Nanobody variants against the Bacteroidales biopolymer transport protein ExbD/TolR

Target ExbD/TolR sequence: MLLPQGKQQTSAKPLTRVIIDKDLNFYAGFGNEKEQPLQLAELTTFLQACADKEPEMYVALYADESVPYREIVRILNIANENHFKMVLATRPPEEK

Starting nanobody, numbered sequentially along the chain: QLQLQESGPGLVKPSETLSLTCTVSGGSSLFFAAYYGWIRQPPGKGLEQIGHIDSFGNTYYEPSLENRVTISVDTSKNQFSLKLSSVTAADTAVYYCARYDLLRRSDHRGQGTLVTVSS

The predicted pose of the binder on its target:
């Protein structure tokens, strides 16, 4: 159990996460807080609250490999339109 | 099948640094979308979080330990490590390394290694 209690203590800025699972469910979390379910309509409000706490935050978008590309683009466009710095977290290059 | 294995000395003298390594094997994309960390269980007590590191290098350390803890990753060796400085008898515990998968929302834990702090 790695994610629960205690406050974040690091020299790096807190990292906000947005997760899309294989069933197109969304989850999000700020800092070391456990990710909670959220609806797509709630995304902008959630991310703005995170940005108010850490204005220089980056948002990492994690998506299951089966998520259609159009869904990834939709989320990235929402971030861009609202001026959130969002990056798609990518799988490392294949080792073989 | 994903496996985590702790290694390191089982006996550490007071005031010295406890150093453990976790080797991760048996999976794909081991350092993608996950947290890597350490927990411990002192004798007769419950599990305690020590801290973790993510794929971007962000660390979280339990506040009561933060001035003594360093967690680091070496992706070339599929390893991550714990250093806990200035140990006392209170740091005697079974230490587990662990991985939390963000996409599956699941934990994996090693089998644990006992570290005794004794002079």
């Amino acid at each position: 159990m790695l994610l629960p209690q205690g406050k974040q203590q690091t020299s790096a800025k807190p990292l906000t996460r947005v997760i899309i699972d294989k069933d197109l469910n969304f989850y999000a979390g700020f800092g070391n807080e456990k990710e909670q379910p959220l609806q797509l309509a709630e995304l902008t409000t959630f991310l703005q609250a995170c940005a108010d706490k850490e204005p220089e935050m980056y948002v990492a978008l994690y998506a299951d490999e089966s998520v259609p590309y159009r869904e990834i683009v939709r989320i990235l466009n929402i971030a861009n339109e609202n001026h959130f710095k969002m990056v798609l977290a990518t799988r490392p290059p294949e080792e073989k | 099948q994903l496996q985590l294995q702790e290694s390191g000395p089982g006996l550490v003298k007071p005031s010295e640094t406890l150093s453990l390594t976790c080797t991760v094997s048996g999976g794909s994309s081991l350092f993608f979308a996950a947290y890597y960390g350490w927990i411990r269980q002192p004798p007769g007590k419950g599990l305690e979080q020590i801290g973790h590191i993510d794929s971007f290098g962000n660390t979280y350390y339990e506040p009561s330990l933060e001035n003594r803890v360093t967690i680091s990753v070496d992706t070339s060796k599929n390893q991550f490590s714990l250093k806990l400085s200035s140990v006392t008898a209170a740091d005697t515990a079974v230490y587990y390394c662990a991985r939390y998968d963000l996409l599956r929302r699941s934990d994996h834990r090693g089998q644990g290694t006992l570290v005794t702090v004794s002079s």

Every structure and binding outcome described here comes from computation rather than from experiment.

1. Is the binder predicted to attach better after p.Leu30Thr in CDR1? Result: No, about as before. Neither leucine nor threonine makes a lasting contact with the target, which may explain the tolerance. The pose shifts and binder Phe56 gains contact with target Ala89, but the starting design remains the baseline, the best design so far.

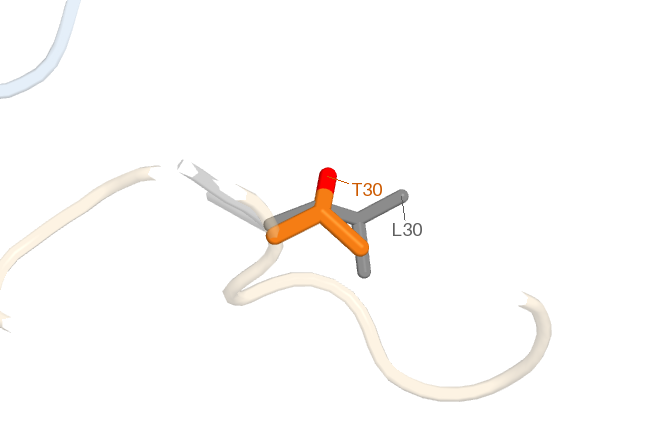
The site of p.Leu30Thr, with the old side chain gray and the new one orange; target residues, blue in the close-ups, are too distant to appear here. These views use one predicted model apiece and draw its polar contacts as dashes; some don't hold up in repeat predictions, and the text doesn't count them.

2. How does a variant combining framework p.Gln49Trp with CDR3 p.Tyr100His and p.Leu103Ile fare against the baseline? Result: It is predicted to fare about equally. Binder position 49 loses its contacts with target Leu2 and Pro4, while position 100 trades packing on target Leu3 for a hydrogen bond to target Glu35. Position 103 keeps target Ala63 and Asp64 but exchanges Tyr62 for Ile19 and Asp21. Gains and losses may cancel in the shifted pose, and the baseline stays.

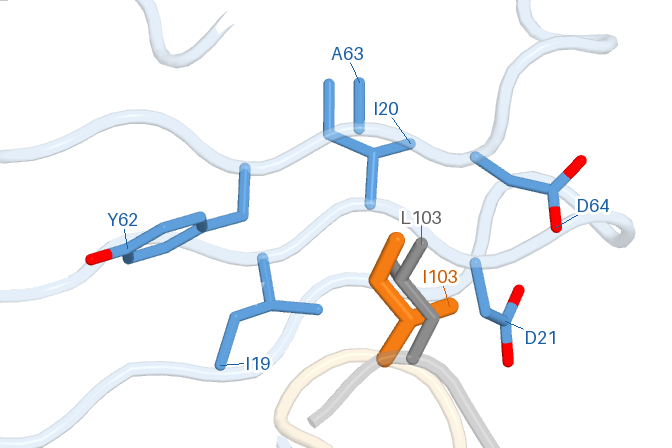
The p.Leu103Ile site with target Ile19, Asp21, Tyr62, Ala63 and Asp64.

3. Could p.Asp107Val in CDR3 weaken the interaction? Result: Yes, it is predicted to weaken it. Binder Asp107 only grazes target Leu2, yet the valine variant cannot be placed reliably on the target. So faint a contact does not explain the loss. Aspartate stays.

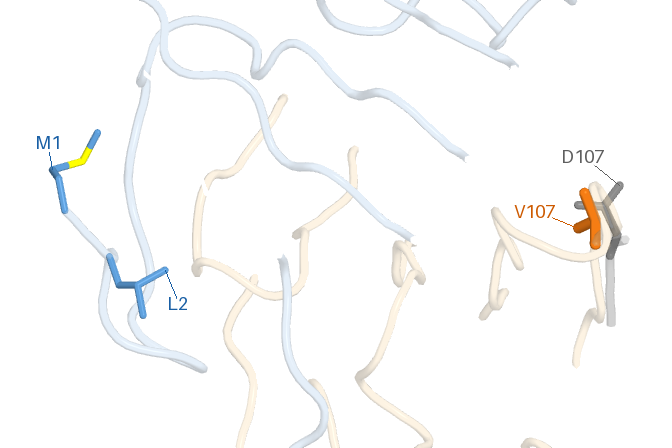
The p.Asp107Val site with target Met1 and Leu2.

4. Claim: combining p.Leu30Thr and p.Tyr35Glu in CDR1 with p.Leu103Ile in CDR3 makes a better binder. Agree or disagree? Result: Agree, it is predicted to bind better. Binder Thr30 makes no stable contact, and Ile103 rests against target Tyr62, Ala63 and Asp64, as leucine does. Binder position 35 gives up packing on target Leu3 and Arg17 and a hydrogen bond to that arginine, and brings a negative charge near the target's own Glu35. These contacts do not explain the gain, and no single mutation can take the credit. All three enter the baseline.

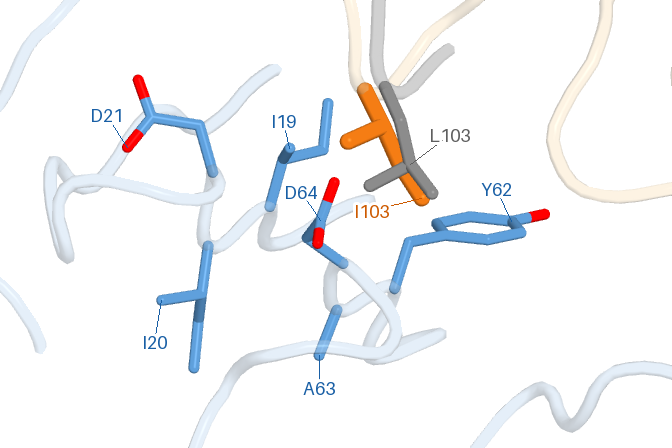
The p.Leu103Ile site with target Ile19, Tyr62, Ala63 and Asp64.

5. Does p.Asp54Trp in CDR2 do anything to binding at all? Result: Not really, it is predicted to be neutral. The aspartate only brushes target Pro14, whereas tryptophan lies against target Leu15 and Arg17, and the pose shifts to bring binder Asn58 onto that leucine too. Extra packing need not mean a better design, and Asp54 stays.

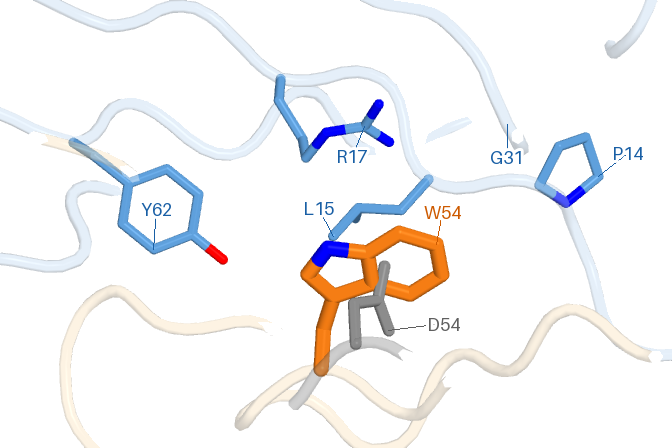
The p.Asp54Trp site with target Pro14, Leu15 and Arg17.

6. What do p.Ser55Thr in CDR2 and p.Leu102Asn and p.Ile103Arg in CDR3 together mean for target engagement? Result: Much weaker predicted engagement. In the baseline, binder Leu102 covers target Ile19 and Tyr62, Ile103 covers target Tyr62, Ala63 and Asp64, and Ser55 just reaches the same tyrosine. The variant finds no dependable binding position and is dropped. Putting polar side chains on this largely hydrophobic strand surface is a plausible cause, though the three effects cannot be separated.

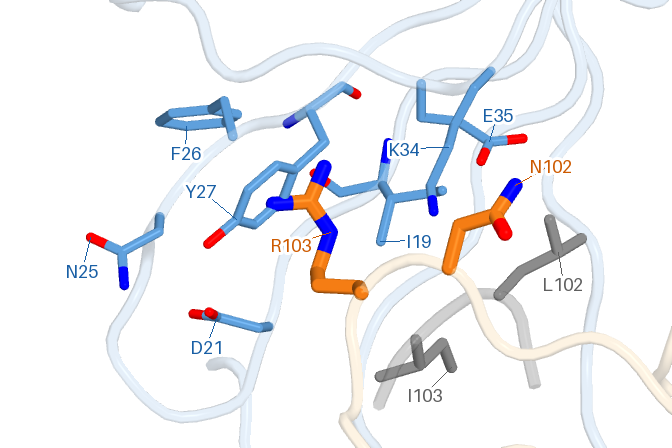
The p.Ile103Arg and p.Leu102Asn sites, overlaid on the baseline pose, with target Ile19, Asp21, Tyr27 and Glu35.

7. Is the binder expected to attach better after p.Leu102Gly alone? Result: No, far less well. Glycine removes the side chain that lies against target Ile19 and Tyr62, and no convincing complex emerges. Lost hydrophobic contact is a likely reason, perhaps along with a more flexible CDR3. Leu102 stays.

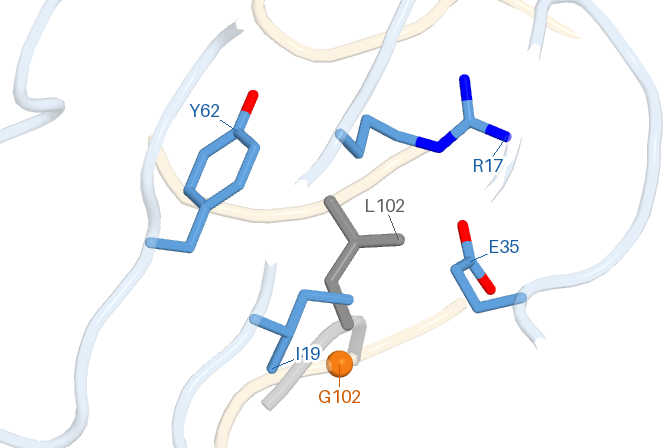
The p.Leu102Gly site, overlaid on the baseline pose, with target Ile19 and Tyr62.

8. How does the p.Leu102Phe variant fare against the baseline? Result: About equally, by prediction. Phenylalanine keeps the contacts with target Ile19 and Tyr62 and adds target Arg17 as the pose adjusts. This position seems to need hydrophobic bulk, whether aliphatic or aromatic. The baseline keeps leucine.

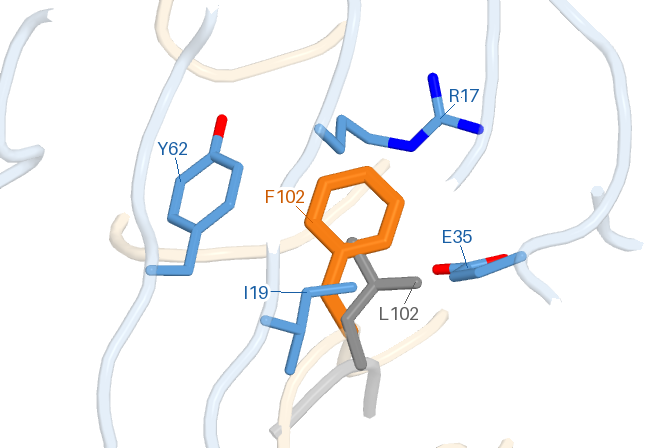
The p.Leu102Phe site with target Arg17, Ile19 and Tyr62.

9. Could p.Ile103Glu weaken the interaction? Result: Yes, it is predicted to weaken it greatly. Isoleucine sits against target Tyr62, Ala63 and Asp64, where a strand runs into a loop, while the glutamate variant has no reliable placement. A carboxylate here would probably have to shed water and approach the negative charge of target Asp64, both costly. Ile103 stays.

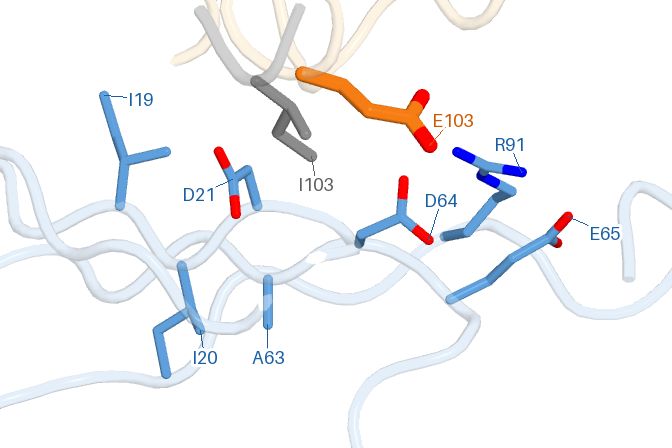
The p.Ile103Glu site, overlaid on the baseline pose, with target Asp21, Ala63 and Asp64.

10. Claim: p.Arg105Thr in CDR3 makes a better binder. Agree or disagree? Result: Disagree; it is predicted to bind far worse. Binder Arg105 lies against Tyr27 on a target strand, and with threonine the pose becomes uncertain. Arginine's long chain and flat, charged tip suit an aromatic ring, and threonine may fail because it offers neither. The baseline is unchanged.

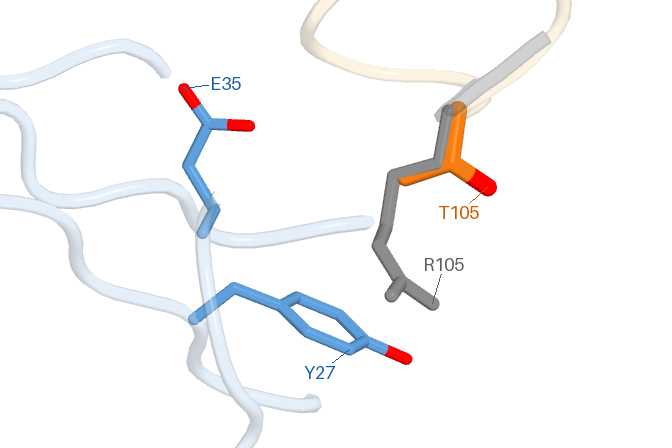
The p.Arg105Thr site, overlaid on the baseline pose, with target Tyr27 and Glu35.

11. Does p.Arg105Ile do anything to binding? Result: Yes, it sharply weakens predicted binding. Isoleucine is more hydrophobic than threonine, yet it also leaves the binder without a trustworthy pose. A greasy side chain alone apparently cannot replace arginine against target Tyr27, and Arg105 stays.

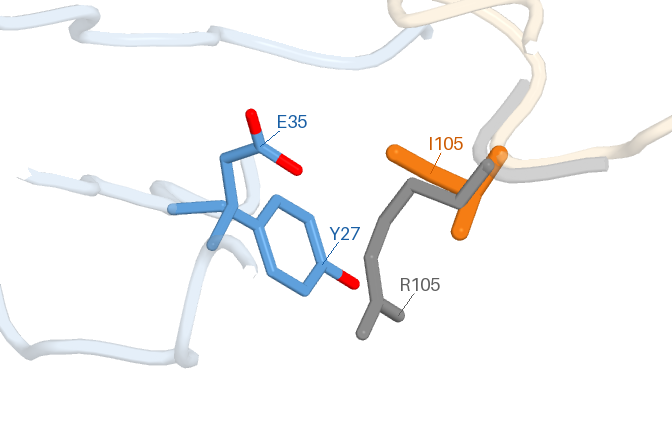
The p.Arg105Ile site, overlaid on the baseline pose, with target Tyr27 and Glu35.

12. What does p.Ser55Val in CDR2 mean for target engagement? Result: Much weaker engagement is expected. Serine makes only glancing contact with target Tyr62, but the valine variant cannot be positioned with confidence and is set aside. A branched, nonpolar side chain may fit poorly at a site that prefers a polar group.

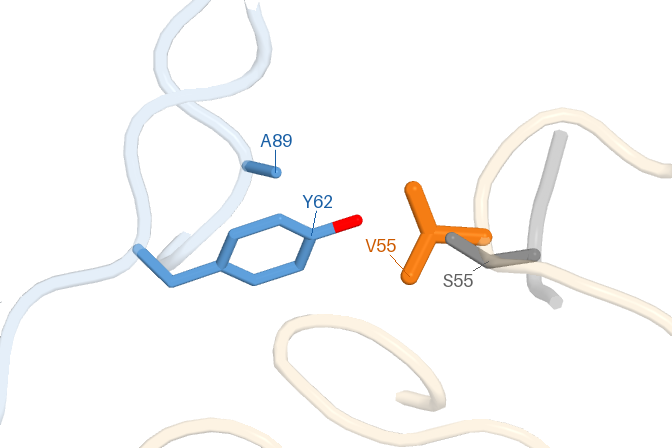
The p.Ser55Val site with target Tyr62 and Ala89.

13. Is the binder predicted to attach better after p.Glu35Arg in CDR1? Result: Yes, better. Binder Glu35 sits near the like charge of target Glu35, whereas arginine forms a salt bridge with that loop residue in a shifted pose. The new positive charge lies close to target Arg17, but the attraction appears to outweigh this repulsion. Arg35 joins the baseline.

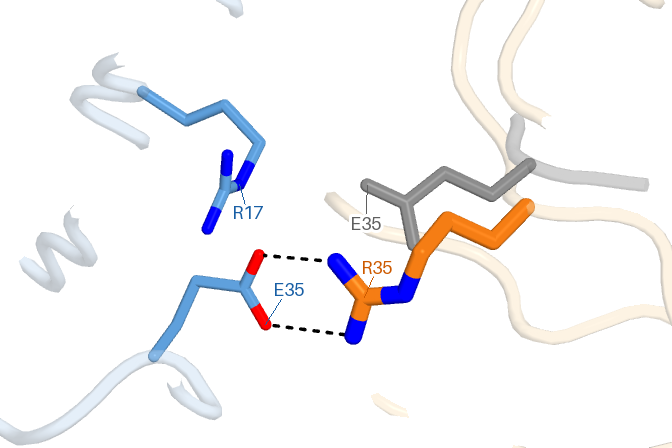
The binder's p.Glu35Arg site with target Arg17 and Glu35.

14. How does the p.Ser55Asp variant fare against the baseline? Result: It is predicted to fare better. Where serine hardly reaches target Tyr62, aspartate packs against it, hydrogen-bonds to it and forms a salt bridge with target Arg17. As the pose moves, binder Asp54 also pairs with that arginine, binder Ser29 meets target Arg91, and binder Phe56 moves from target Pro14 to Leu15. These gains seem to outweigh the hydrogen bonds lost from binder Gly57 and Asn58 to target Lys13 and Pro14. Asp55 is carried forward.

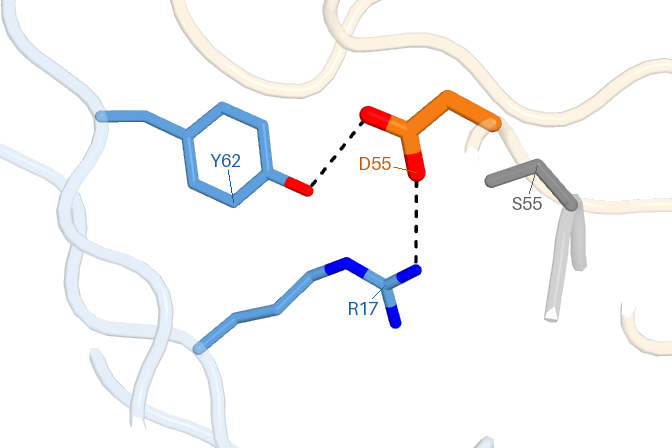
The p.Ser55Asp site with target Arg17 and Tyr62.

15. Could p.Ser29Ile, p.Asp55Tyr and p.Tyr100Thr, one in each CDR, together weaken the interaction? Result: Yes, a large loss is predicted. In the baseline, binder Ser29 touches target Arg91, Asp55 holds target Arg17 and Tyr62, and Tyr100 leans on target Lys34. The variant yields no credible pose and is dropped. Tyrosine cannot supply the salt bridge at position 55, which may contribute, but any of the three mutations could be responsible.

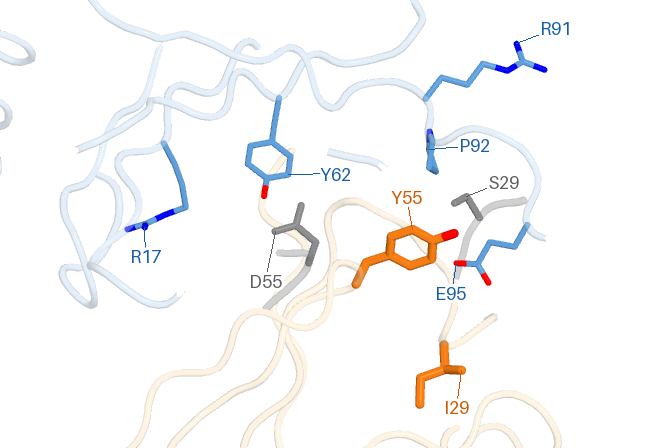
The p.Asp55Tyr and p.Ser29Ile sites with target Arg17, Tyr62 and Arg91.

16. Claim: p.Arg105Met makes a better binder. Agree or disagree? Result: Disagree; its computed binding is far worse. Methionine preserves the packing against target Tyr27 but loses the hydrogen bond that arginine makes, in this baseline, to the backbone of target Glu35. Together with threonine and isoleucine, this suggests that arginine's charged, hydrogen-bonding tip matters beyond its reach. Arg105 stays.

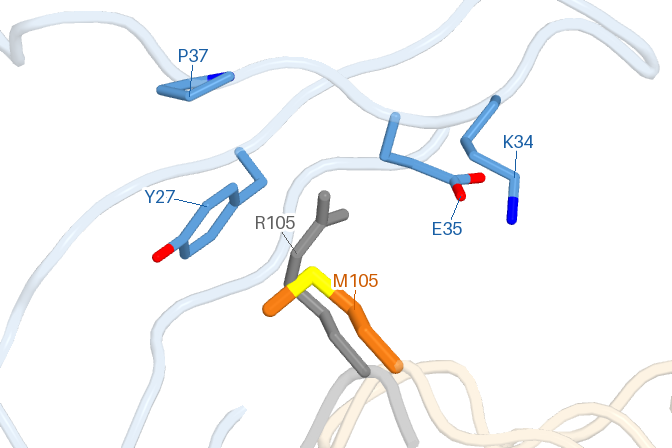
The p.Arg105Met site with target Tyr27, Lys34 and Glu35.

17. Does p.Asp55Asn do anything to binding? Result: Yes, it is predicted to weaken it. Asparagine keeps the packing and hydrogen bond with target Tyr62 but loses the salt bridge to target Arg17. Binder Asp54 and Leu102 also let go of that arginine, while binder Phe56 and Asn58 return to target Pro14. Because asparagine and aspartate are so close in shape, the comparison points to the negative charge as the useful feature. Asp55 stays.

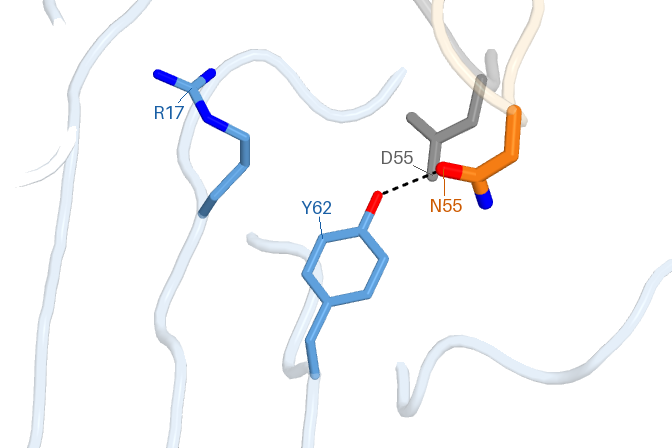
The p.Asp55Asn site with target Arg17 and Tyr62.

18. What does p.Ser28Asp in CDR1 mean for target engagement? Result: Essentially no predicted change. Serine only skims target Arg91, while aspartate forms a salt bridge with it. However, the pose shifts and binder Ser29 loses its contact with the same loop residue, possibly offsetting the gain. The baseline keeps Ser28.

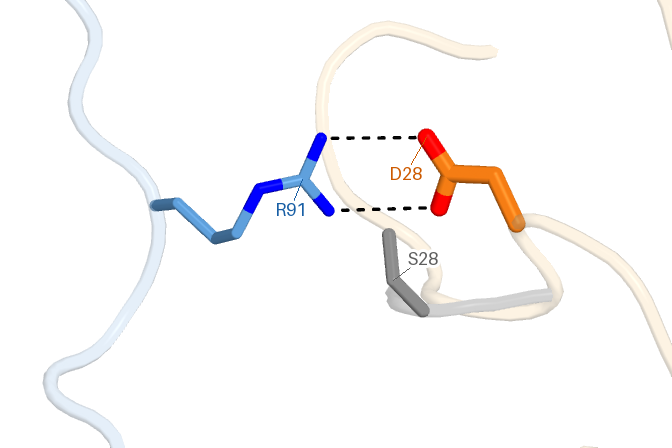
The p.Ser28Asp site with target Arg91, with the earlier binder overlaid on the new pose.

19. Is the binder expected to attach better after p.Tyr36Leu in CDR1? Result: Yes, better. Tyrosine has only marginal contact with target Leu2, and leucine has no persistent target contact. The pose shifts, but the contacts do not account for the improvement. Leu36 enters the baseline.

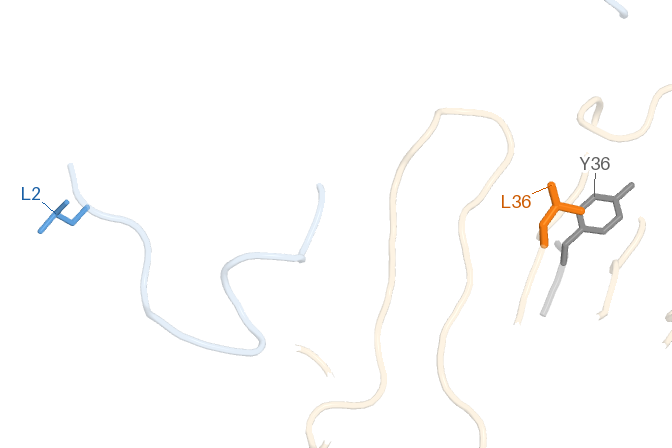
The p.Tyr36Leu site with target Leu2.

The best design overall is variant 19, which differs from the start by p.Leu30Thr, p.Tyr35Arg, p.Tyr36Leu, p.Ser55Asp and p.Leu103Ile. It is predicted to bind far better than the starting nanobody, with a confidently modelled interface.

Final sequence: QLQLQESGPGLVKPSETLSLTCTVSGGSSTFFAARLGWIRQPPGKGLEQIGHIDDFGNTYYEPSLENRVTISVDTSKNQFSLKLSSVTAADTAVYYCARYDLIRRSDHRGQGTLVTVSS

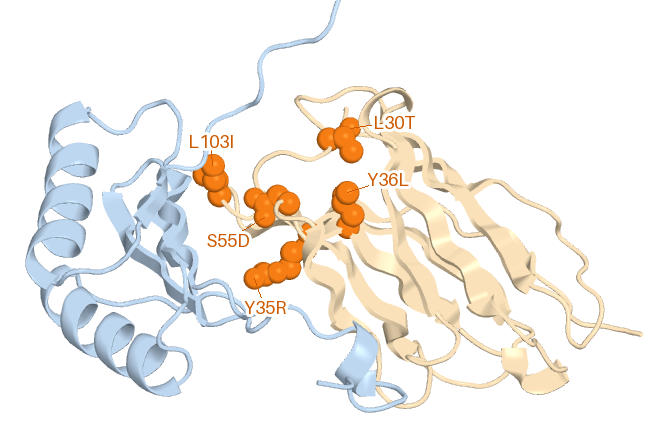
The whole final complex, with the target pale blue, the binder pale orange and the side chains that differ from the start as orange spheres.

The predictions favor a binder that covers the target's strand surface around Tyr62 and complements the charges nearby. In CDR3, that means hydrophobic bulk at position 102, either leucine or phenylalanine, an aliphatic residue such as isoleucine at 103, and arginine at 105 against target Tyr27. In CDR2, aspartate at 55 pairs with target Arg17 and hydrogen-bonds to target Tyr62. Binder Asp54 shares that arginine, and binder Phe56 rests on target Leu15 and Ala60. In CDR1, arginine at 35 pairs with target Glu35, while Phe32, never varied here, lies along the target loop from Ala89 to Pro92. Leucine is favored over tyrosine at binder position 36, for reasons the contacts leave open.

The predictions disfavor stripping the side chain from binder position 102, placing glutamate at 103, or replacing Arg105 with threonine, isoleucine or methionine. They also argue against valine at binder positions 55 and 107, and against neutralizing Asp55. An added contact, such as tryptophan packing from position 54 or a salt bridge from position 28, is not enough by itself to improve predicted binding.